User: The target is the ribosome maturation factor RimP from Saccharopolyspora erythraea: MSSPPRGEVAARLEPVVAEAVSAAGFDLEELDVQQAGRRRLVKVVVDAEEGVGLDEISEISRAVSKVLDAHEHVLAGSYTLEVTSPGVDRPLTRPRHWRRARYRLVRVRLADGSDLVVRVGEADDEGVVVLADGEIRTLAYRDVERAVVEVEFQQPPAEDLVRLERAADGAPERGGDRGDTEESR

The starting antibody Fv is: VH: QVQLQQSGAEVKKPGESLKISCKGSGYNVNDFFIGWVRQMPGKGLEWMGIIAPGNSVTRYSPSFQGQVTISADKSISTAYMQWSSLKASDTAMYYCARIPKWLNLLFGPSSEENRVIWGQGTMVTVSS VL: DIQMTQSPSTLSASVGDRVTITCRASQSIDKYLAWYQQKPGKAPKLLIYQASTLASGVPSRFSGSESGTEFTLTISSLQPDDFATYYCQQTYSYSRTFGQGTKLEIK

A model of the two together, with the target as the first chain:
């Protein structure tokens, strides 16, 4: 009798793992179950608005381990648990993802087929303020086809972060005529 | 315990290839970069390059571009440095270091979780 | 590439002395500078990051400051354990350049 399919095991575990992660104050982003030799490898990806550190990973690992131990029947044997936070390759598809990406550099494909690299500012439920090619813009999520965080080995310029903070209070006007106005406010 | 364990000392001849390793443990590999540093005998520290192990994106210091290959295998939390043809001038101590992602320093947890961790070093001796 | 010019190359001092080591960047690097201590045969140890933030477990006699492109490491009262080589490192760009080092020797 072959072992249950990995997707079936993950589907059975997801509710109880999500509950344990949520009770610890975090969000379950992904649950995957793989076969690693004679053991199952349970991969849990977690996230939070402020990010996830090593102490939080340890806390979550302990909580999830208790849940998995109580469900050994579903795992059909021993397991190895890995708890991680999201990687750079995951698309930004929810407003929460954009809020968590604040100040990061993001590569964006727009629905009109154009490509941008932007630095992320304040996000709300409908869109996000960005700095692109030296200019502040607001992107509506509906106009974004794909967005992925860039790997950035260097610190962002402090000047750019200040601009993004200020722009959150004064997002560019939609449809307004600004041709002749040079007012400092 | 957070650790970086480097492979053992190497004695090689000019023209030979070499791959040395840096295995991380006790932390989430997705939260950090791995950097490589050279120290020639009696000389200062030289930054060689950096890798994001999660997707193997690399950047080299200009003086090391094309001189070595930095790579990683995220499944075993290991970064590598590789020479295709060693020179006597490659004789040095090579360190790896775990580098926190810069945004974690701005918004992240305590300095203890984001501390820079160094491997013990791999001495590479290249002589005829 | 960003050059880091560190001075002095060698510094002789006695236990209890206040010592100062400086590092100048060839361009603005904001606050993104680290200070390292290294003893013979050992890996470098981070002392200070972001110019002035003390790393965990580092004694408070170590401090860092900045003025423009000039950065300073100060040891307020030198202890026997402090005789070592010190390096600055810019952490602004991915080339993360080190200064040439300052050997702090017992007088």
């Amino acid at each position: 009798m072959s072992s249950p399919p990995r997707g079936e095991v993950a589907a059975r575990l997801e509710p109880v793992v999500a509950e344990a992660v949520s009770a610890a104050g975090f969000d379950l982003e992904e649950l995957d179950v793989q076969q690693a030799g004679r053991r199952r490898l349970v991969k849990v990806v977690v996230d939070a608005e402020e990010g996830v550190g090593l102490d939080e990973i340890s806390e979550i690992s302990r909580a999830v381990s208790k849940v998995l131990d109580a469900h050994e029947h579903v795992l059909a044997g021993s397991y190895t648990l890995e708890v991680t936070s999201p990687g750079v390759d995951r698309p930004l598809t929810r407003p929460r993802h954009w809020r968590r990406a604040r100040y990061r550099l993001v590569r964006v494909r727009l629905a009109d087929g154009s490509d941008l690299v932007v630095r992320v500012g304040e996000a709300d439920d409908e869109g996000v303020v960005v700095l692109a090619d030296g200019e502040i813009r607001t992107l509506a999520y509906r106009d974004v086809e794909r967005a992925v965080v860039e790997v950035e080995f260097q610190q962002p310029p402090a000047e750019d972060l200040v601009r993004l903070e200020r722009a959150a209070d004064g997002a560019p006007e939609r449809g307004g005529d600004r041709g002749d106005t040079e007012e400092s406010r | 315990q957070v650790q970086l364990q480097q492979s053992g000392a190497e004695v090689k001849k000019p023209g030979e290839s070499l791959k040395i390793s840096c295995k991380g443990s006790g932390y989430n590999v997705n939260d950090f970069f791995i950097g490589w540093v050279r120290q020639m005998p009696g000389k200062g520290l030289e930054w060689m390059g950096i890798i994001a192990p999660g997707n193997s994106v690399t950047r080299y210091s200009p003086s090391f571009q094309g001189q070595v290959t930095i790579s990683a295998d995220k499944s075993i939390s290991t970064a590598y440095m590789q020479w295709s043809s060693l020179k006597a001038s490659d004789t040095a101590m090579y360190y790896c270091a775990r580098i926190p992602k810069w945004l974690n320093l701005l918004f992240g947890p305590s300095s203890e979780e984001n501390r820079v961790i160094w491997g013990q070093g791999t001495m590479v001796t290249v002589s005829s | 590439d960003i050059q880091m010019t560190q001075s002095p190359s060698t510094l002789s001092a006695s236990v209890g002395d206040r010592v100062t080591i400086t590092c100048r960047a060839s361009q603005s690097i904001d606050k993104y500078l680290a200070w390292y201590q290294q003893k013979p045969g050992k890996a470098p140890k981070l002392l200070i990051y972001q110019a002035s933030t003390l790393a965990s477990g580092v004694p408070s006699r170590f401090s860092g400051s900045e003025s423009g492109t000039e950065f300073t490491l100060t040891i307020s009262s030198l202890q026997p354990d402090d005789f070592a080589t010190y390096y600055c490192q810019q952490t602004y760009s991915y080339s993360r350049t080190f200064g040439q080092g300052t050997k702090l020797e017992i007088k």

How does it sit?

Reply: Heavy F33, I50, A52, V57 and R59 surround target F153, with F33, A52 and V57 also touching target V151. Heavy CDR-H3 reaches target L54, Y103, R104, Q154 and Q155, and light Y32 also meets Q155. Numbering runs sequentially along each chain. All structures and effects here are computed, and none is confirmed by experiment. Each mutant is compared with the template, the best design so far.

User: Is heavy K101→Q expected to increase affinity?

Reply: Yes, an increase is expected, and this becomes the template. The lysine only grazes target V88, whereas glutamine hydrogen-bonds to target R104, plausibly a better neighbour for a neutral amide than for another positive charge. Light Y92 gains packing and a backbone hydrogen bond with target Q155, while heavy W102 leaves target Q154.

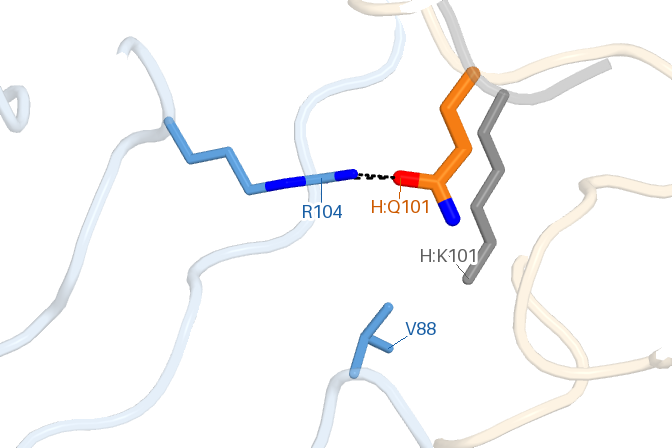
Heavy K101→Q with target V88 and R104, the old side chain gray, the new one orange and target residues blue. In every panel, a dashed line is a polar contact in that particular model; the text follows the consensus of the predictions, so the two can differ.

User: Is heavy N104→R harmful or helpful?

Reply: Neither, by prediction, so the template stays. Neither side chain makes a lasting target contact, although heavy N55 picks up packing against target V88.

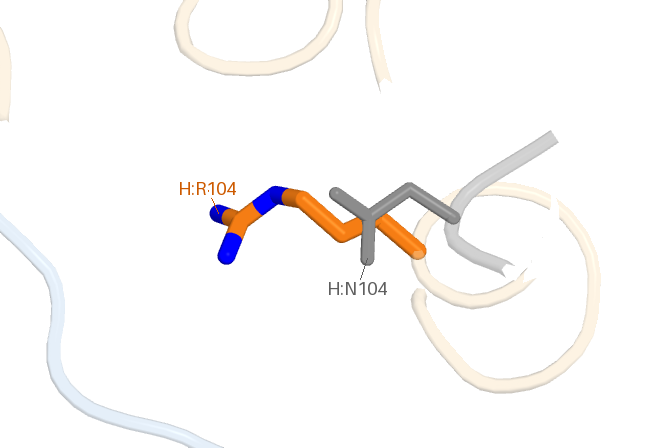
Heavy N104→R, with no target residue near enough to draw.

User: Does heavy G26→R/I50→L bind more tightly or more loosely?

Reply: More loosely, the prediction says. In the template, heavy G26 skims target L54 and heavy I50 rests against target F153. The mutant has no reliable placement, so either change could be responsible.

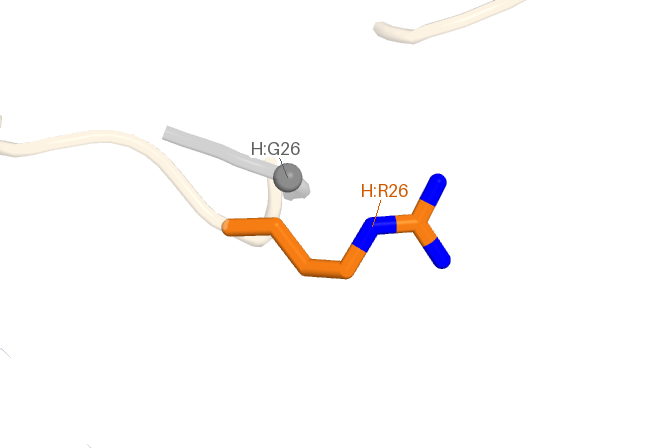
Heavy G26→R overlaid on the template's pose, with no target residue in range.

User: Should heavy F33→G/F107→K raise affinity?

Reply: No, a large decrease is expected. Heavy F33 covers target V151, E152 and F153, and heavy F107 lies against target Y103. Removing both rings presumably costs much nonpolar packing, but the mutant's position is too uncertain to show it.

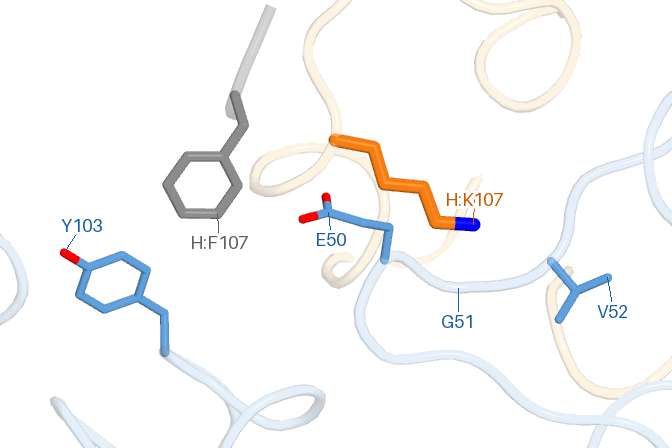
Heavy F107→K overlaid on the template's pose, with target E50, G51, V52 and Y103.

User: Does heavy V57→W help or harm?

Reply: It is predicted to do great harm. Valine fits against target V151 and F153, while the tryptophan mutant finds no convincing pose. The indole is probably too large for that space.

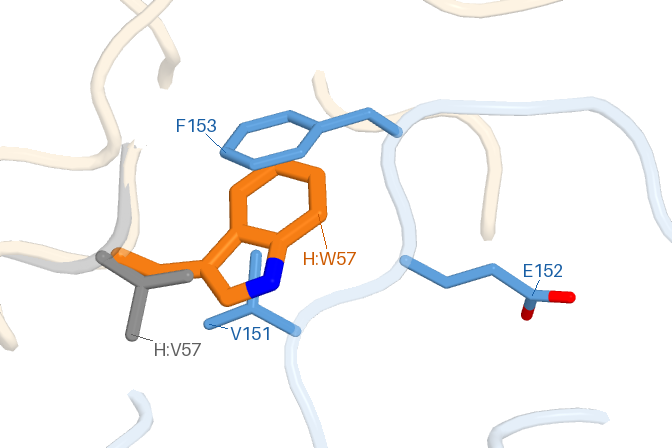
Heavy V57→W overlaid on the template's pose, with target V151, E152 and F153.

User: Is binding tighter or looser with heavy L103→Y/G108→N?

Reply: Tighter, as modelled, and both changes enter the template. Tyrosine keeps the leucine's packing on target R104 and adds a hydrogen bond to it. Heavy 108 has no stable contact before or after, so the tyrosine is the likelier cause, though it isn't tested alone. Heavy L106 also gains target Y103, while heavy W102 loses target Q155.

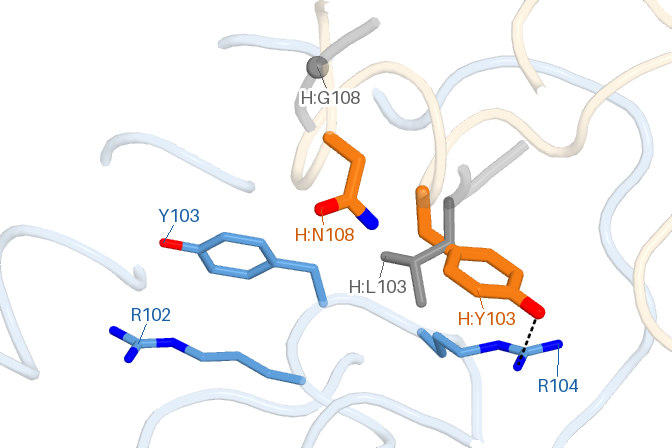
Heavy L103→Y/G108→N with target R102, Y103 and R104.

User: Is heavy F33→L expected to improve affinity?

Reply: No, a decrease is expected. Phenylalanine spans target V151 and F153, but leucine reaches only F153. Being hydrophobic seems insufficient without the ring's breadth.

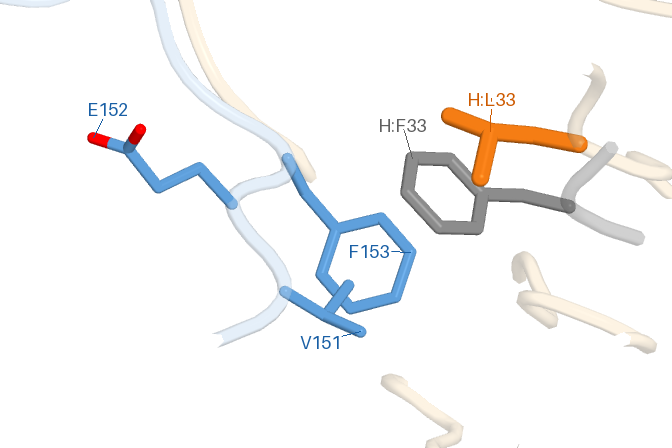
Heavy F33→L with target V151, E152 and F153.

User: Is heavy Y27→W/I50→L helpful or harmful?

Reply: Very harmful, by prediction, with no dependable pose. Heavy Y27 only brushes target L54 in the template, while heavy I50 touches target F153. Both mutants carrying I50→L fare worse, which suggests that isoleucine's shape matters, but each has a second change.

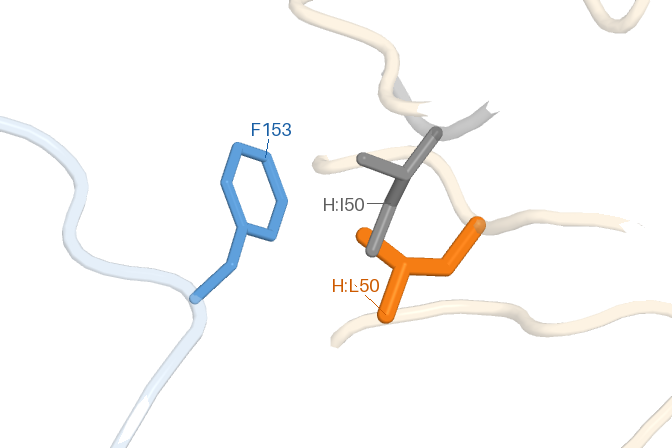
Heavy I50→L with target F153.

User: Does heavy R59→V tighten or loosen binding?

Reply: It is predicted to loosen it. Both residues pack against target F153, so the contacts don't explain the loss. Arginine's long side chain may cover the ring better.

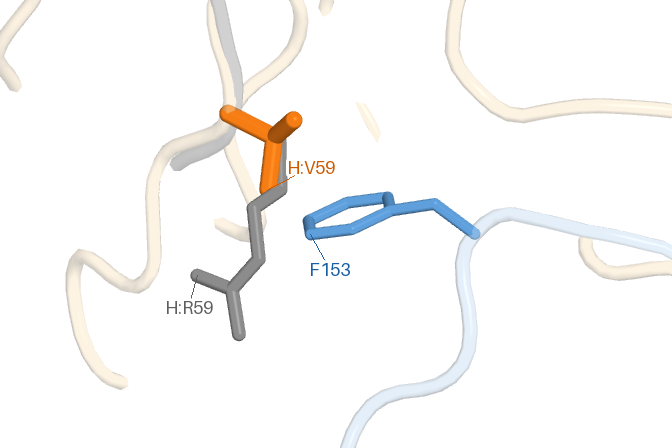
Heavy R59→V with target F153.

User: Should heavy I50→R/light Y92→H increase affinity?

Reply: No, a steep drop is expected, and the mutant cannot be placed reliably. A charge replaces the nonpolar contact with target F153, which may be costly. Light Y92 bonds to target Q155 through its backbone, which histidine could in principle also do, but the two effects can't be separated.

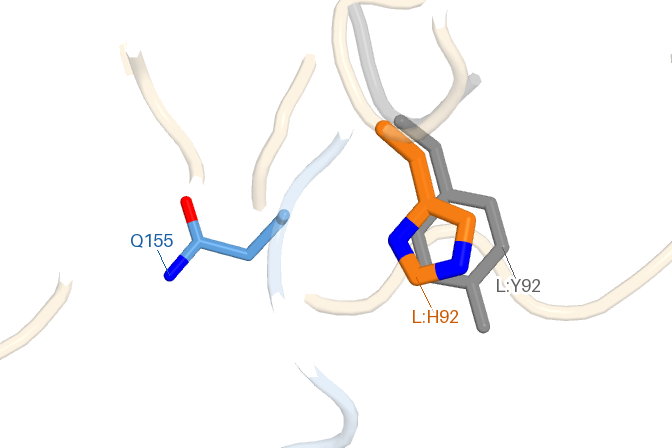
Light Y92→H overlaid on the template's pose, with target Q155.

User: Does heavy F33→L/V57→F harm or help?

Reply: It does great harm in the prediction, and no clear pose emerges. Both original residues touch target V151 and F153. F33→L alone is a smaller setback, so a ring at heavy 57 probably adds crowding, as tryptophan seems to.

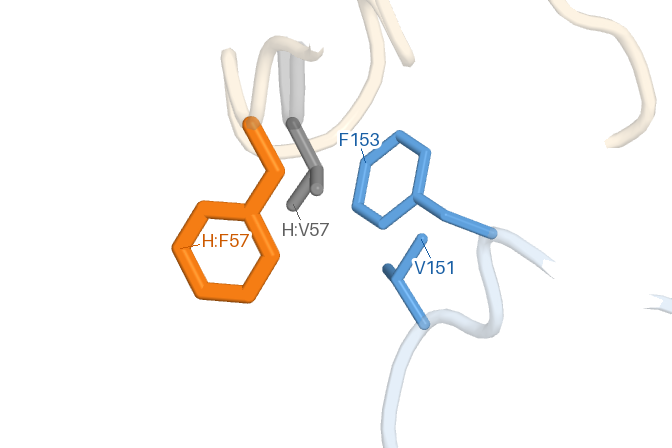
Heavy V57→F with target V151 and F153.

User: Does heavy I50→Y/light S93→F bind more tightly or more loosely?

Reply: More loosely, as computed. Tyrosine still packs on target F153 and adds a hydrogen bond to its backbone, but heavy A52 loses that residue. Light 93 hardly reaches target Q154 either way. The tyrosine may disturb the fit more than its bond repays, though it isn't isolated.

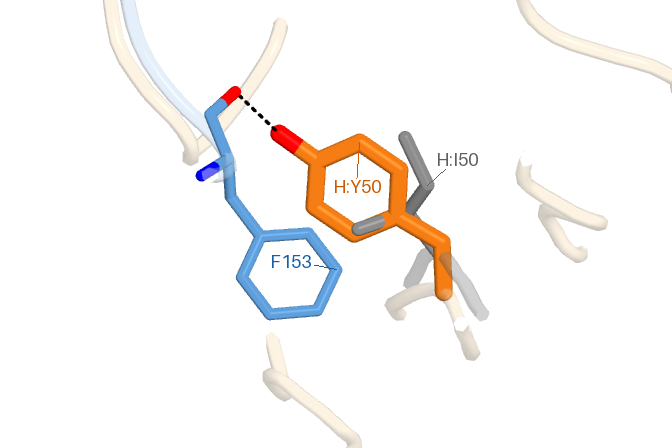
Heavy I50→Y with target F153.

User: Is higher affinity expected from heavy F33→M/V57→T?

Reply: No, much lower affinity is expected. Methionine, like leucine, keeps target F153 but loses target V151. Threonine retains both of valine's contacts, yet brings a hydroxyl to a nonpolar patch. Light Y92 also loses its backbone bond to target Q155. Either change may contribute.

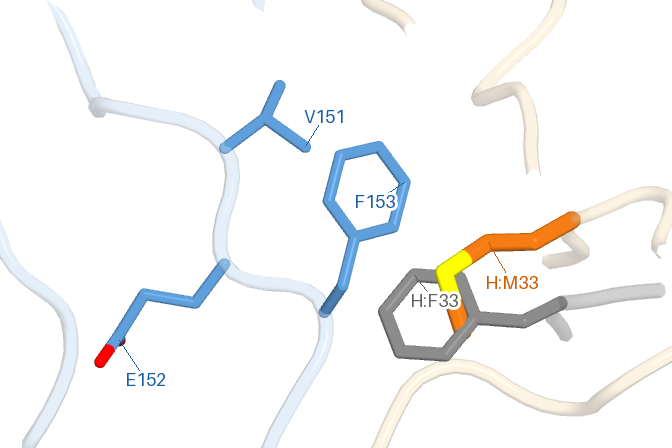
Heavy F33→M with target V151, E152 and F153.

User: Is heavy Y27→T/L106→I harmful or helpful?

Reply: Harmful, the prediction suggests. Heavy 27 stays marginal to target L54, while heavy 106 shifts from target Y103 to Q155. Heavy W102 gains a hydrogen bond to the target E152 backbone and heavy F107 meets target R102, but heavy Y103 loses its bond to target R104. CDR-H3 may be settling less favorably.

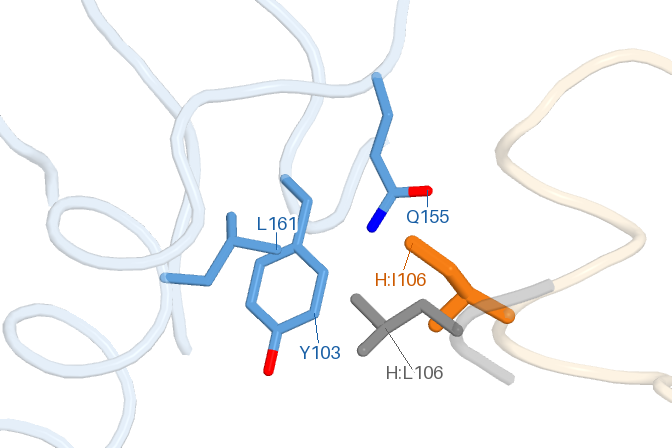
Heavy L106→I with target Y103, Q155 and L161.

User: Is binding tighter or looser with heavy D31→E/N104→R?

Reply: Tighter, as modelled, and the pair joins the template. Aspartate scarcely reaches target V52, while glutamate, one carbon longer, packs on target G51 and V52 and hydrogen-bonds to the V52 backbone. The new arginine only skirts target E50 through G53 and makes no difference alone in an earlier template, so glutamate probably matters more.

Heavy N28 also gains a bond to the target V52 backbone, heavy N55 bonds to target D89, and heavy N30 meets target V88. Heavy Y103 loses its bond to target R104, and heavy F107 leaves target Y103.

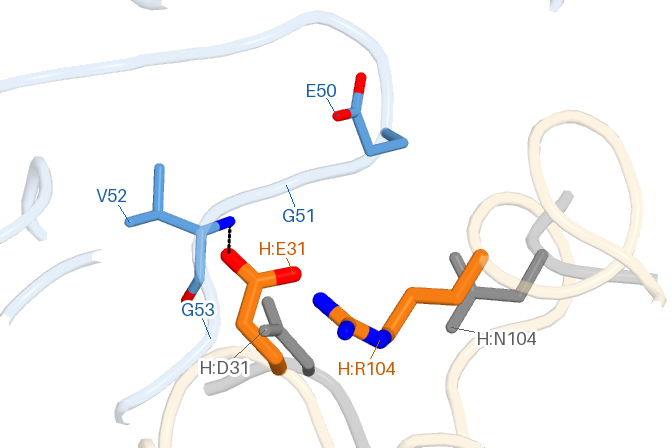
Heavy D31→E/N104→R with target E50, G51, V52 and G53.

User: Should light Y32→Q/Y94→W raise affinity?

Reply: No, no change is expected, so the template stays. Glutamine gives up most of the tyrosine's contact with target Q155. Tryptophan keeps the packing on target F153 and bonds through its backbone to target Q154. Heavy F33 gains target E152 and heavy W102 gains target Q154 and Q155, but light Y92 loses its backbone bond. Gains and losses seem to cancel.

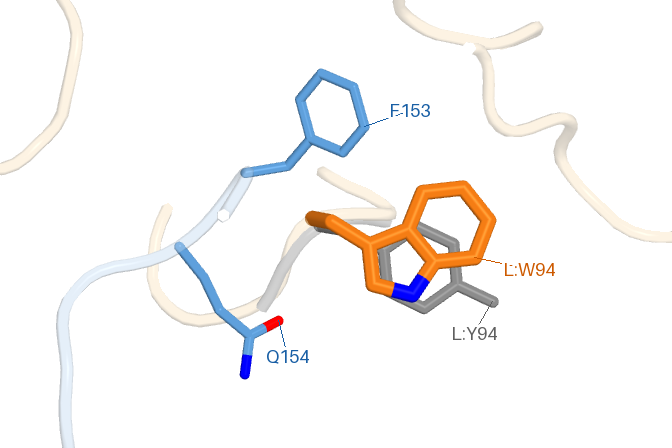
Light Y94→W with target F153 and Q154.

User: Does light Y94→W/S95→N help or harm?

Reply: Neither, by prediction. Tryptophan again touches target F153 and bonds to target Q154, and light 95 has no lasting contact in either form. Heavy W102 gains target Q154 and Q155, and light T91 replaces light Y92 in bonding to Q155. This looks like an even exchange.

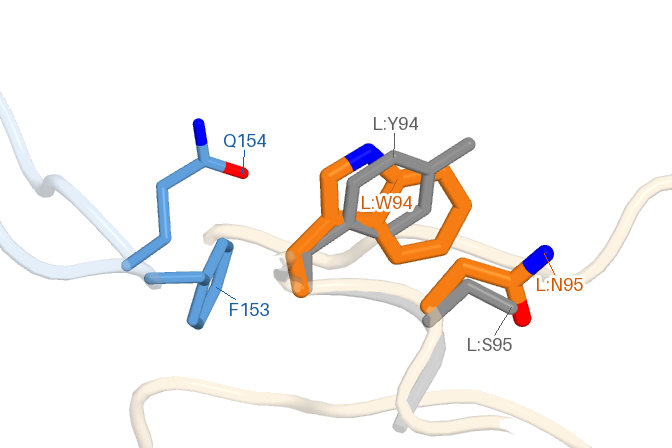
Light Y94→W/S95→N with target F153 and Q154.

User: Which design comes out best?

Reply: The one carrying heavy D31→E/K101→Q/L103→Y/N104→R/G108→N: VH: QVQLQQSGAEVKKPGESLKISCKGSGYNVNEFFIGWVRQMPGKGLEWMGIIAPGNSVTRYSPSFQGQVTISADKSISTAYMQWSSLKASDTAMYYCARIPQWYRLLFNPSSEENRVIWGQGTMVTVSS VL: DIQMTQSPSTLSASVGDRVTITCRASQSIDKYLAWYQQKPGKAPKLLIYQASTLASGVPSRFSGSESGTEFTLTISSLQPDDFATYYCQQTYSYSRTFGQGTKLEIK

It is predicted to bind far better than the start, with moderate confidence in the modelled interface.

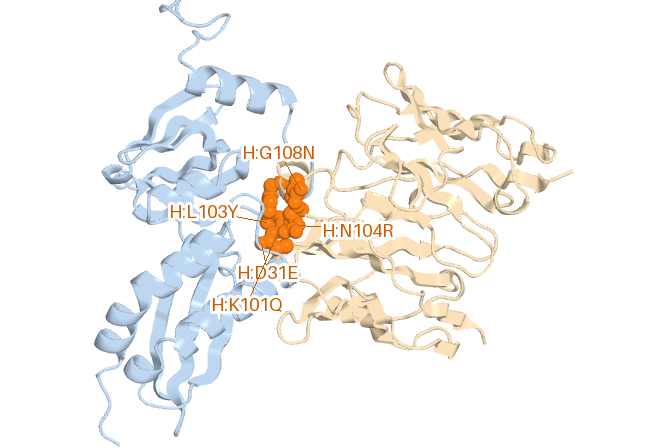
The whole final complex, target pale blue and binder pale orange, with side chains that differ from the start as orange spheres.

User: What does this target want from a binder?

Reply: The predictions favor a close, largely nonpolar fit around target V151 and F153: an aromatic ring at heavy 33, isoleucine at heavy 50, a small valine at heavy 57 and a long arginine at heavy 59. Light 94 appears to accept tyrosine or tryptophan.

Around that core, they favor polar groups that can reach a partner, such as glutamate at heavy 31 for the target V52 backbone. Near target R104 they favor neutral glutamine at heavy 101 and probably tyrosine at heavy 103, although neither keeps its hydrogen bond to R104 in the final model. Light Y32 and Y92 hold target Q155.

They disfavor losing the ring at heavy 33, adding bulk at heavy 57 and shortening heavy 59 to valine. Replacing heavy I50 also looks risky, though it is only ever changed alongside another residue.